Side chains at the interface of a minibinder and an ABC transporter ATP-binding protein

A tryptophan, with a tyrosine next to it on the same helix, marks this site on a bacterial ABC transporter ATP-binding protein. Facing it is a 68-residue minibinder of three helices.

The target sequence, which may be one domain of the protein: MSESTKPLVALQGVSAVVTLGNKDRLTTVNDVSLELFAGMTYSIVGKSGAGKTSLISIIGMLNTQFSGRYLYKGQDVGALSDRRLSFMRAGHIGFVFQNYSLIGHLSALENVELALWYGQHARRPRATGASASARRRRCLAALASVGLRDKARELPKRLSGGEQQRVAIARALVNQPELLICDEPTGALDTKTSGEVLSVLRDAVREHATTLLLVTHDDDLAATCDITYTMSGGELHAPSID

The starting binder: MKEAEELLKKLEKKPTLPDYTYMLMARAFVDNPKATDERKELVKKLKKDADPDYKKVFEAIEKAWDEQ

Nothing here was measured in an experiment; all structures and binding effects are computational predictions.

At the start, the binder's second helix lies across target Phe97, Ile103, Trp117 and Tyr118, while its third helix meets target His105, Leu106 and Trp117. Each trial modifies the running best, initially this design, and is compared with it.

1. What happens when A28H, D37K and R39T are made together? The combination is predicted to be neutral and is not kept. In the binder's second helix, His28 retains alanine's contact with target Trp117 and also reaches Tyr118 and His121. In the third, Thr39 touches target Trp117 as arginine did, and position 37 has no steady partner before or after.

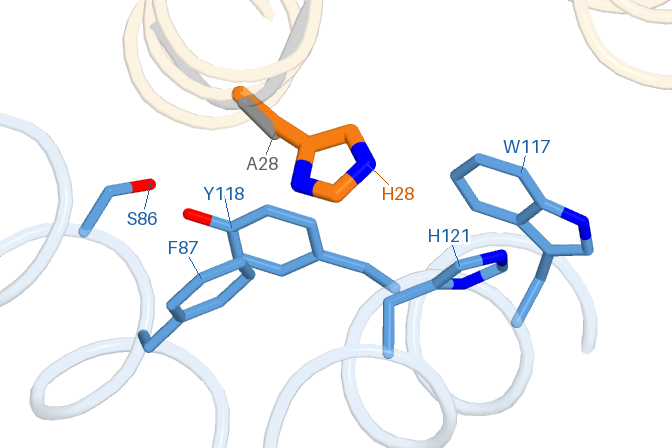
A28H near target Trp117, Tyr118 and His121, with the old binder laid onto the new pose, the old side chain gray, the new one orange and target residues blue. Throughout, dashed lines are the polar contacts of just the one model drawn; some don't hold up in repeat predictions, and the text doesn't count them.

2. Does removing a charge from the third helix with D49S matter? The calculation is indifferent, so aspartate stays. Serine loses the packing against target His105 but still hydrogen-bonds to that residue, backbone included, which suggests that a small polar group suffices here.

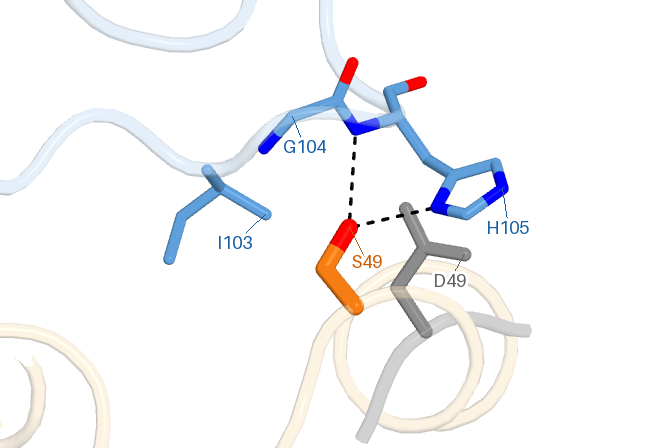
D49S beside target Ile103, Gly104 and His105.

3. How does L42V, a shorter hydrophobic residue in the third helix, compare? It comes out level in the prediction, and leucine remains. Both side chains rest against target Trp117. Nearby, binder Ala28 loses touch with that ring while Glu38 gains packing and a hydrogen bond to it, changes that may offset each other.

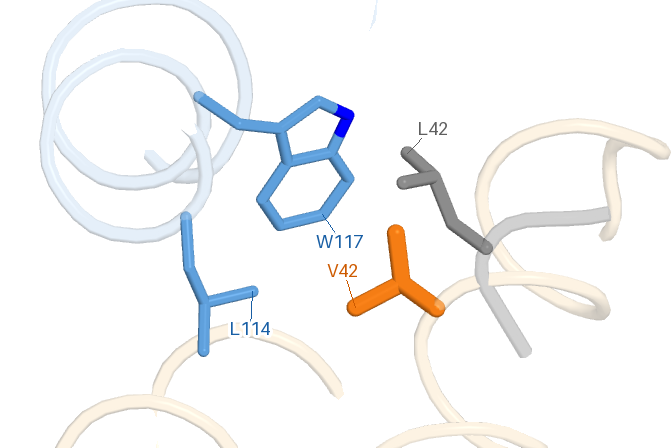
L42V with target Leu114 and Trp117.

4. What if Y20M trades a ring in the second helix for a flexible chain? The replacement is predicted to be neutral and is set aside. Tyrosine lies against target Phe97, whereas methionine also reaches Leu62 and Phe95. This hydrophobic patch apparently accepts either shape.

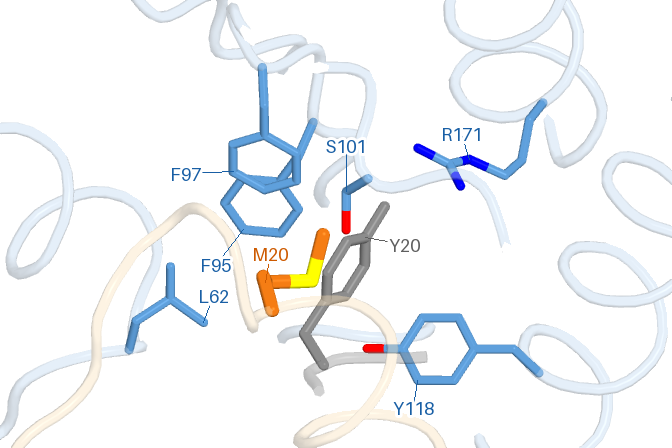
Y20M among target Leu62, Phe95 and Phe97.

5. What does T21H do, one position along? It comes out far ahead in the prediction and becomes the running best. Threonine leaned on target Ile103; histidine instead hydrogen-bonds to target Tyr118 and Arg171 and lies against the arginine. The longer polar side chain probably reaches partners that threonine cannot. Elsewhere, binder Lys13 gains a salt bridge to target Asp82, and binder Tyr20 a hydrogen bond to the backbone of target Arg89.

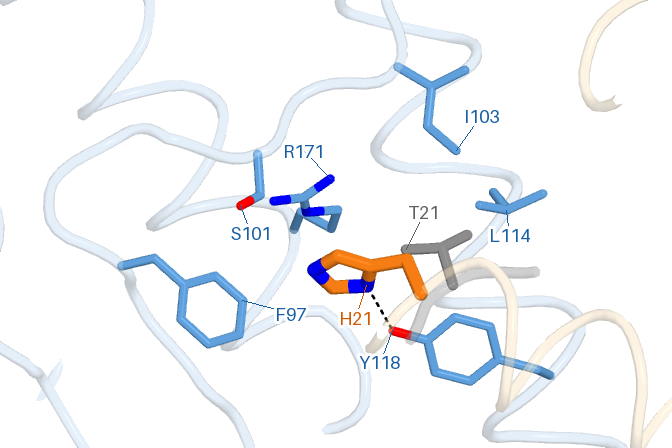
T21H with target Ile103, Tyr118 and Arg171.

6. How do E12T, L17D and M25P fare as a group? They are strongly disfavored by the calculation and are dropped. Binder Leu17 covered target Leu62 and Phe97, but aspartate finds no steady contact. Binder Pro25 keeps methionine's contacts with target Leu114 and Tyr118 while losing Trp117. In the first helix, Thr12 gives up only a glancing touch on target Ser86 and Arg89. A charge facing a hydrophobic patch and a proline within a helix are both plausible causes, and this trial cannot separate them.

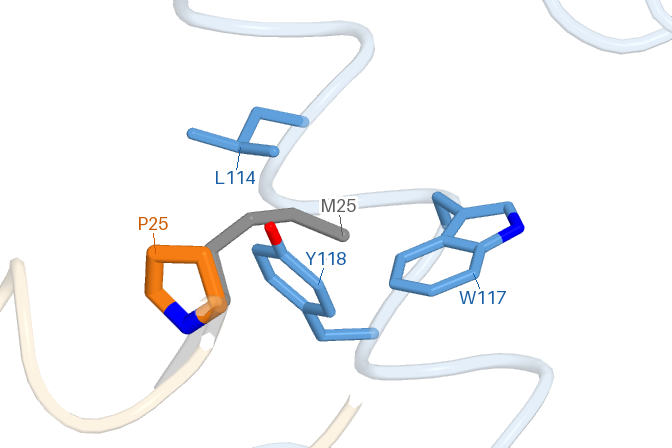
M25P against target Leu114, Trp117 and Tyr118.

7. What follows from trimming a third-helix arginine with R39A? The predicted effect is neutral, leaving the running best unchanged. Alanine still touches target Trp117, so arginine's length and charge seem unnecessary for that contact.

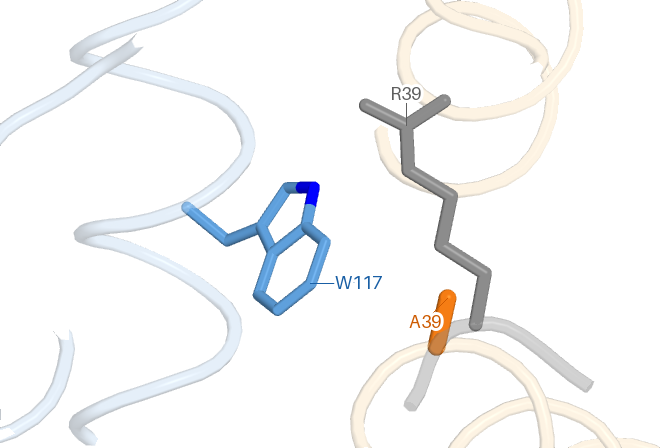
R39A next to target Trp117.

8. And if L24K puts a charge in the second helix? This variant is expected to be a much weaker binder, so leucine is retained. Leucine fits against target Ala90 and Tyr118, while lysine holds only Tyr118. Binder Tyr20 also loses hydrogen bonds to the target backbone at Arg89 and Ile93. A likely cost is drawing a charged group out of water into a largely nonpolar spot.

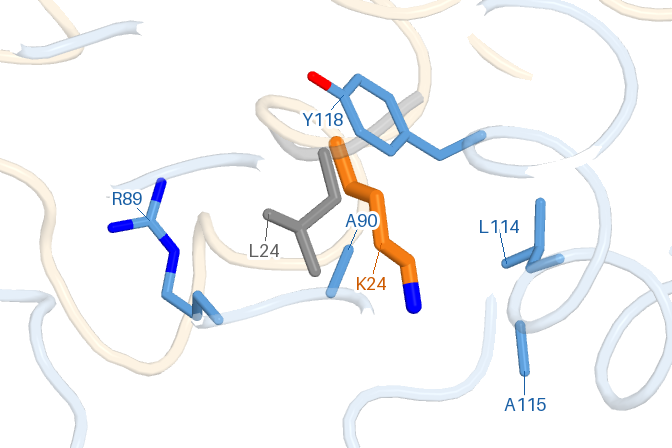
L24K with target Ala90, Leu114 and Tyr118.

9. What comes of enlarging a second-helix alanine with A28Y? The replacement is predicted to be beneficial and joins the running best. In this background alanine touches target Tyr118 and His121, whereas tyrosine lies against Trp117 and Tyr118. Its broad ring may cover this aromatic pair well enough to outweigh losses elsewhere, including the contact of binder Leu24 with target Ala90.

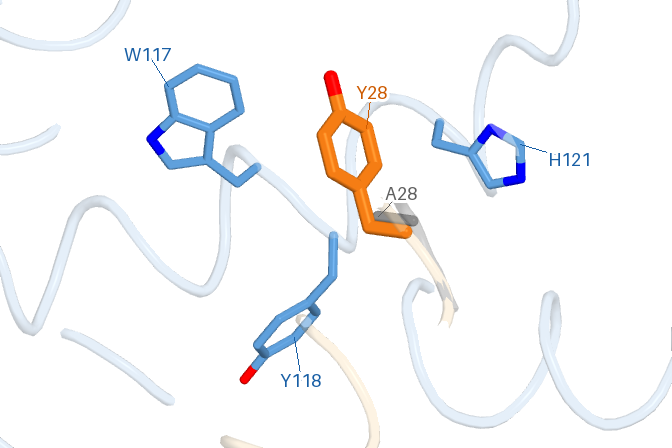
A28Y beside target Trp117, Tyr118 and His121.

10. How does an acid compare with histidine in H21D? Aspartate comes out behind in the prediction and is not adopted. It keeps the hydrogen bond to target Tyr118, packs against that ring and Arg171, and exchanges histidine's hydrogen bond to the arginine for a salt bridge. These contacts look attractive and do not explain the result. Perhaps so short a side chain cannot position its charge well enough to repay the loss of water.

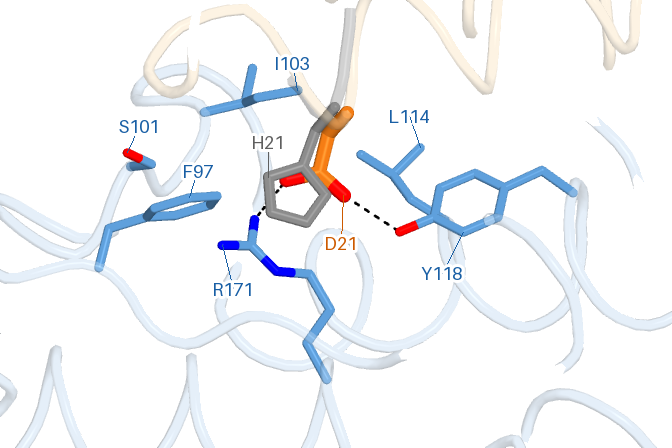
H21D with target Ser101, Tyr118 and Arg171.

11. What is the joint effect of P15M, L17S and K45S? The set is predicted to be strongly deleterious and is discarded. Binder Met15, in a loop, touches target Leu62 as proline did, and binder Ser17 still meets target Phe97, though with less nonpolar surface than leucine. In the third helix, Ser45 trades lysine's packing on target Leu106 and salt bridge to Glu110 for hydrogen bonds to His105. Binder His21 also loses its hydrogen bond to target Tyr118. Any of the replacements could contribute.

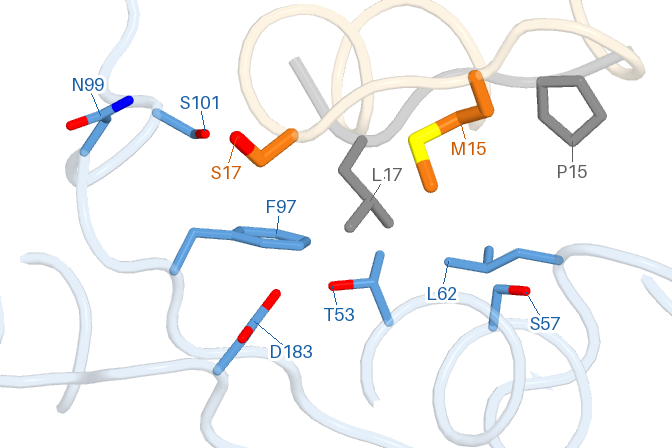
L17S and P15M near target Leu62, Phe97 and Ser101.

12. Does it matter if Y22L removes a ring from the second helix? The prediction is essentially unchanged, and the replacement is not kept. Leucine sits against target Ile103 just as tyrosine does, suggesting that this contact needs nonpolar surface but not necessarily a ring.

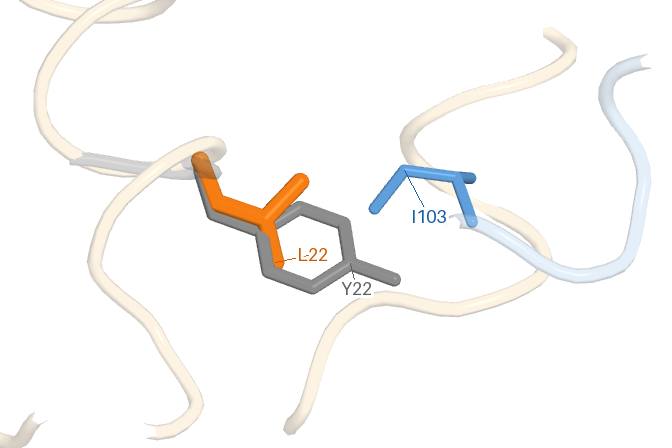
Y22L against target Ile103.

13. What about Y22F combined with R39S and D51S? This set is favored by the calculation, and all three are carried forward. Binder Phe22 keeps the contact with target Ile103, binder Ser39 keeps that with target Trp117, and loop position 51 still has no steady partner. New packing appears elsewhere, from binder His21 onto target Tyr118 and from binder Phe29 onto target Trp117. The second helix may be seated better, but no single replacement can take the credit.

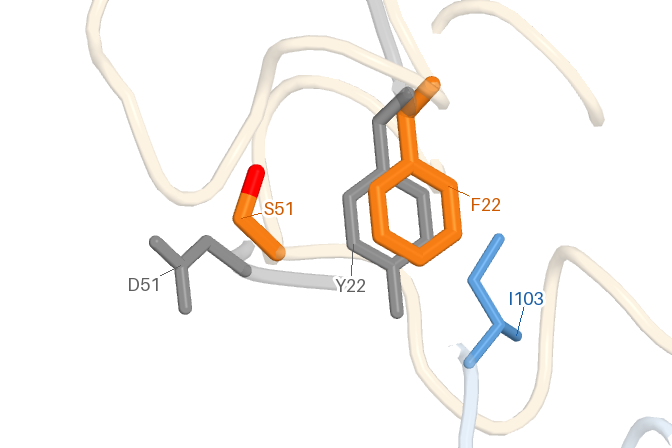
Y22F and D51S, with target Ile103.

14. What happens when E38D shortens an acid in the third helix? It is predicted to be neutral, and glutamate stays. Aspartate maintains the contact with target Trp117 but loses the salt bridge to Arg135, which therefore seems to contribute little.

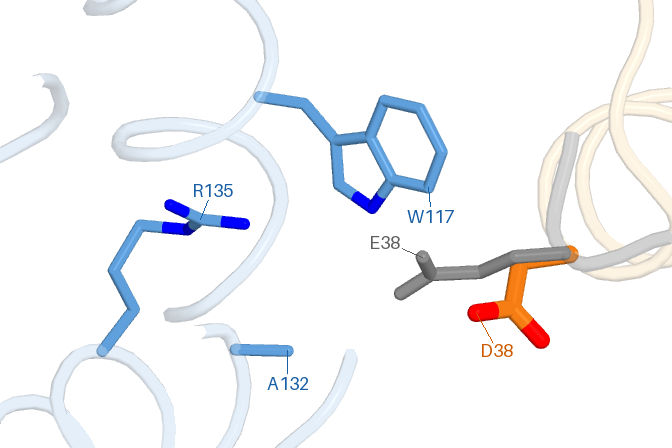
E38D near target Trp117, Ala132 and Arg135.

15. Does moving a side-chain branch with L46I make a difference? The two designs come out about even in the prediction, so the running best stands. From the third helix, leucine touches target Ile103, and isoleucine adds Leu106. Either appears to supply enough hydrophobic surface for this target loop.

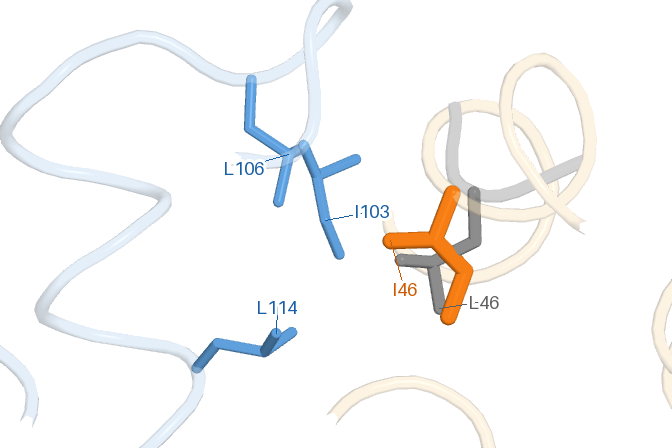
L46I among target Ile103, Leu106 and Leu114.

16. How does glutamate fare in H21E? It is neither favored nor disfavored by the calculation, and histidine remains. Both pack against target Tyr118 and Arg171. Glutamate also hydrogen-bonds to the tyrosine and replaces histidine's hydrogen bond to the arginine with a salt bridge. Aspartate made the same kinds of contact in an earlier background and fell behind, so reach may matter more here than charge.

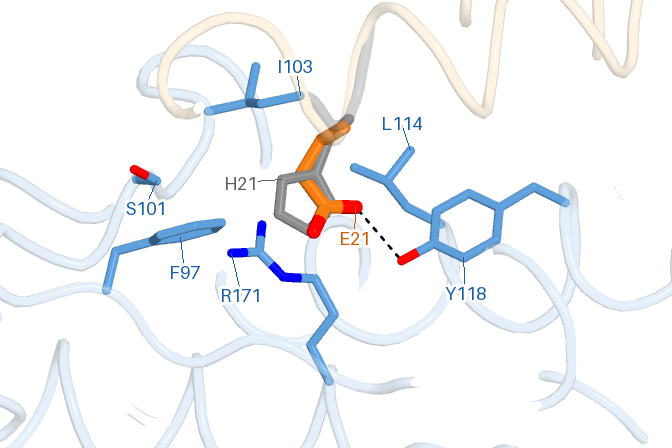
H21E with target Phe97, Tyr118 and Arg171.

17. Where do R27S, K45R and K48Y leave the design? It is expected to be a weaker binder, and none is kept. Binder Ser27 removes a positive charge near target Arg83 and swaps packing on His121 for a hydrogen bond to Ser86. Binder Arg45 preserves lysine's contacts and adds a hydrogen bond to the backbone of target His105, a residue that binder position 48 still touches. Little of this looks harmful. The cost may lie elsewhere, since binder Asp31 lets go of target His121 and binder His21 no longer rests on target Tyr118.

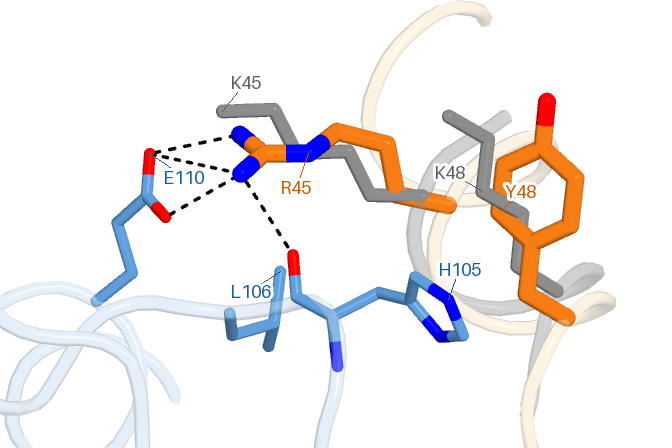
K45R and K48Y beside target His105, Leu106 and Glu110.

18. What does Y28Q do by exchanging a ring for an amide? It is predicted to be deleterious, so tyrosine stays. The ring lay against target Trp117, Tyr118, Gln120 and His121. With glutamine the binder takes a different pose, in which this residue hydrogen-bonds to target Asn99 and Ser101. The shift suggests that the ring helps seat this design, although earlier designs occupied the site with alanine there.

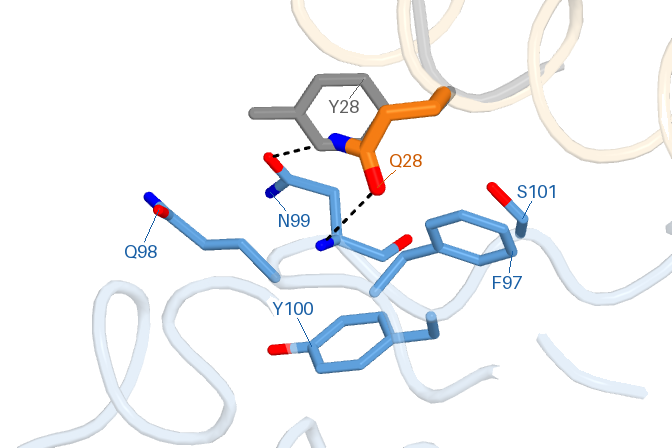
Y28Q near target Asn99, Tyr100 and Ser101, with the old binder laid onto the new pose.

The best design overall is that of trial 13, carrying T21H, Y22F, A28Y, R39S and D51S. It comes out far ahead of the start in the prediction, and its interface is modelled with confidence.

Its sequence: MKEAEELLKKLEKKPTLPDYHFMLMARYFVDNPKATDESKELVKKLKKDASPDYKKVFEAIEKAWDEQ

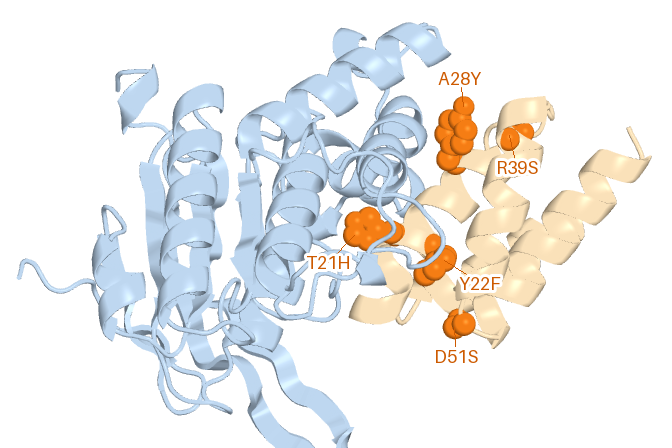
The whole final complex, with the target pale blue, the binder pale orange and side chains that differ from the start as orange spheres.

What, then, does this target want? The predictions favor a second helix with a polar side chain at position 21, histidine or glutamate, long enough to engage target Tyr118 and Arg171 comfortably. They also favor leucine at binder position 24, against target Ala90 and Tyr118, and tyrosine at 28, over target Trp117 and Tyr118. Hydrophobic binder residues at 17, 20, 22 and 25 complete this face. Positions 20 and 22 accept other nonpolar shapes, while the case for Leu17 and Met25 rests on combined replacements.

The third helix is more tolerant in the calculation, accepting aliphatic residues at 42 and 46, large or small ones at 39, and aspartate or serine at 49, facing target His105. Binder Lys45, paired with target Glu110, is reasonable to keep, though it was never varied alone. The predictions disfavor lysine at binder position 24, threonine or aspartate at 21 and glutamine at 28, and, less certainly, a small polar residue at 17 or a proline at 25.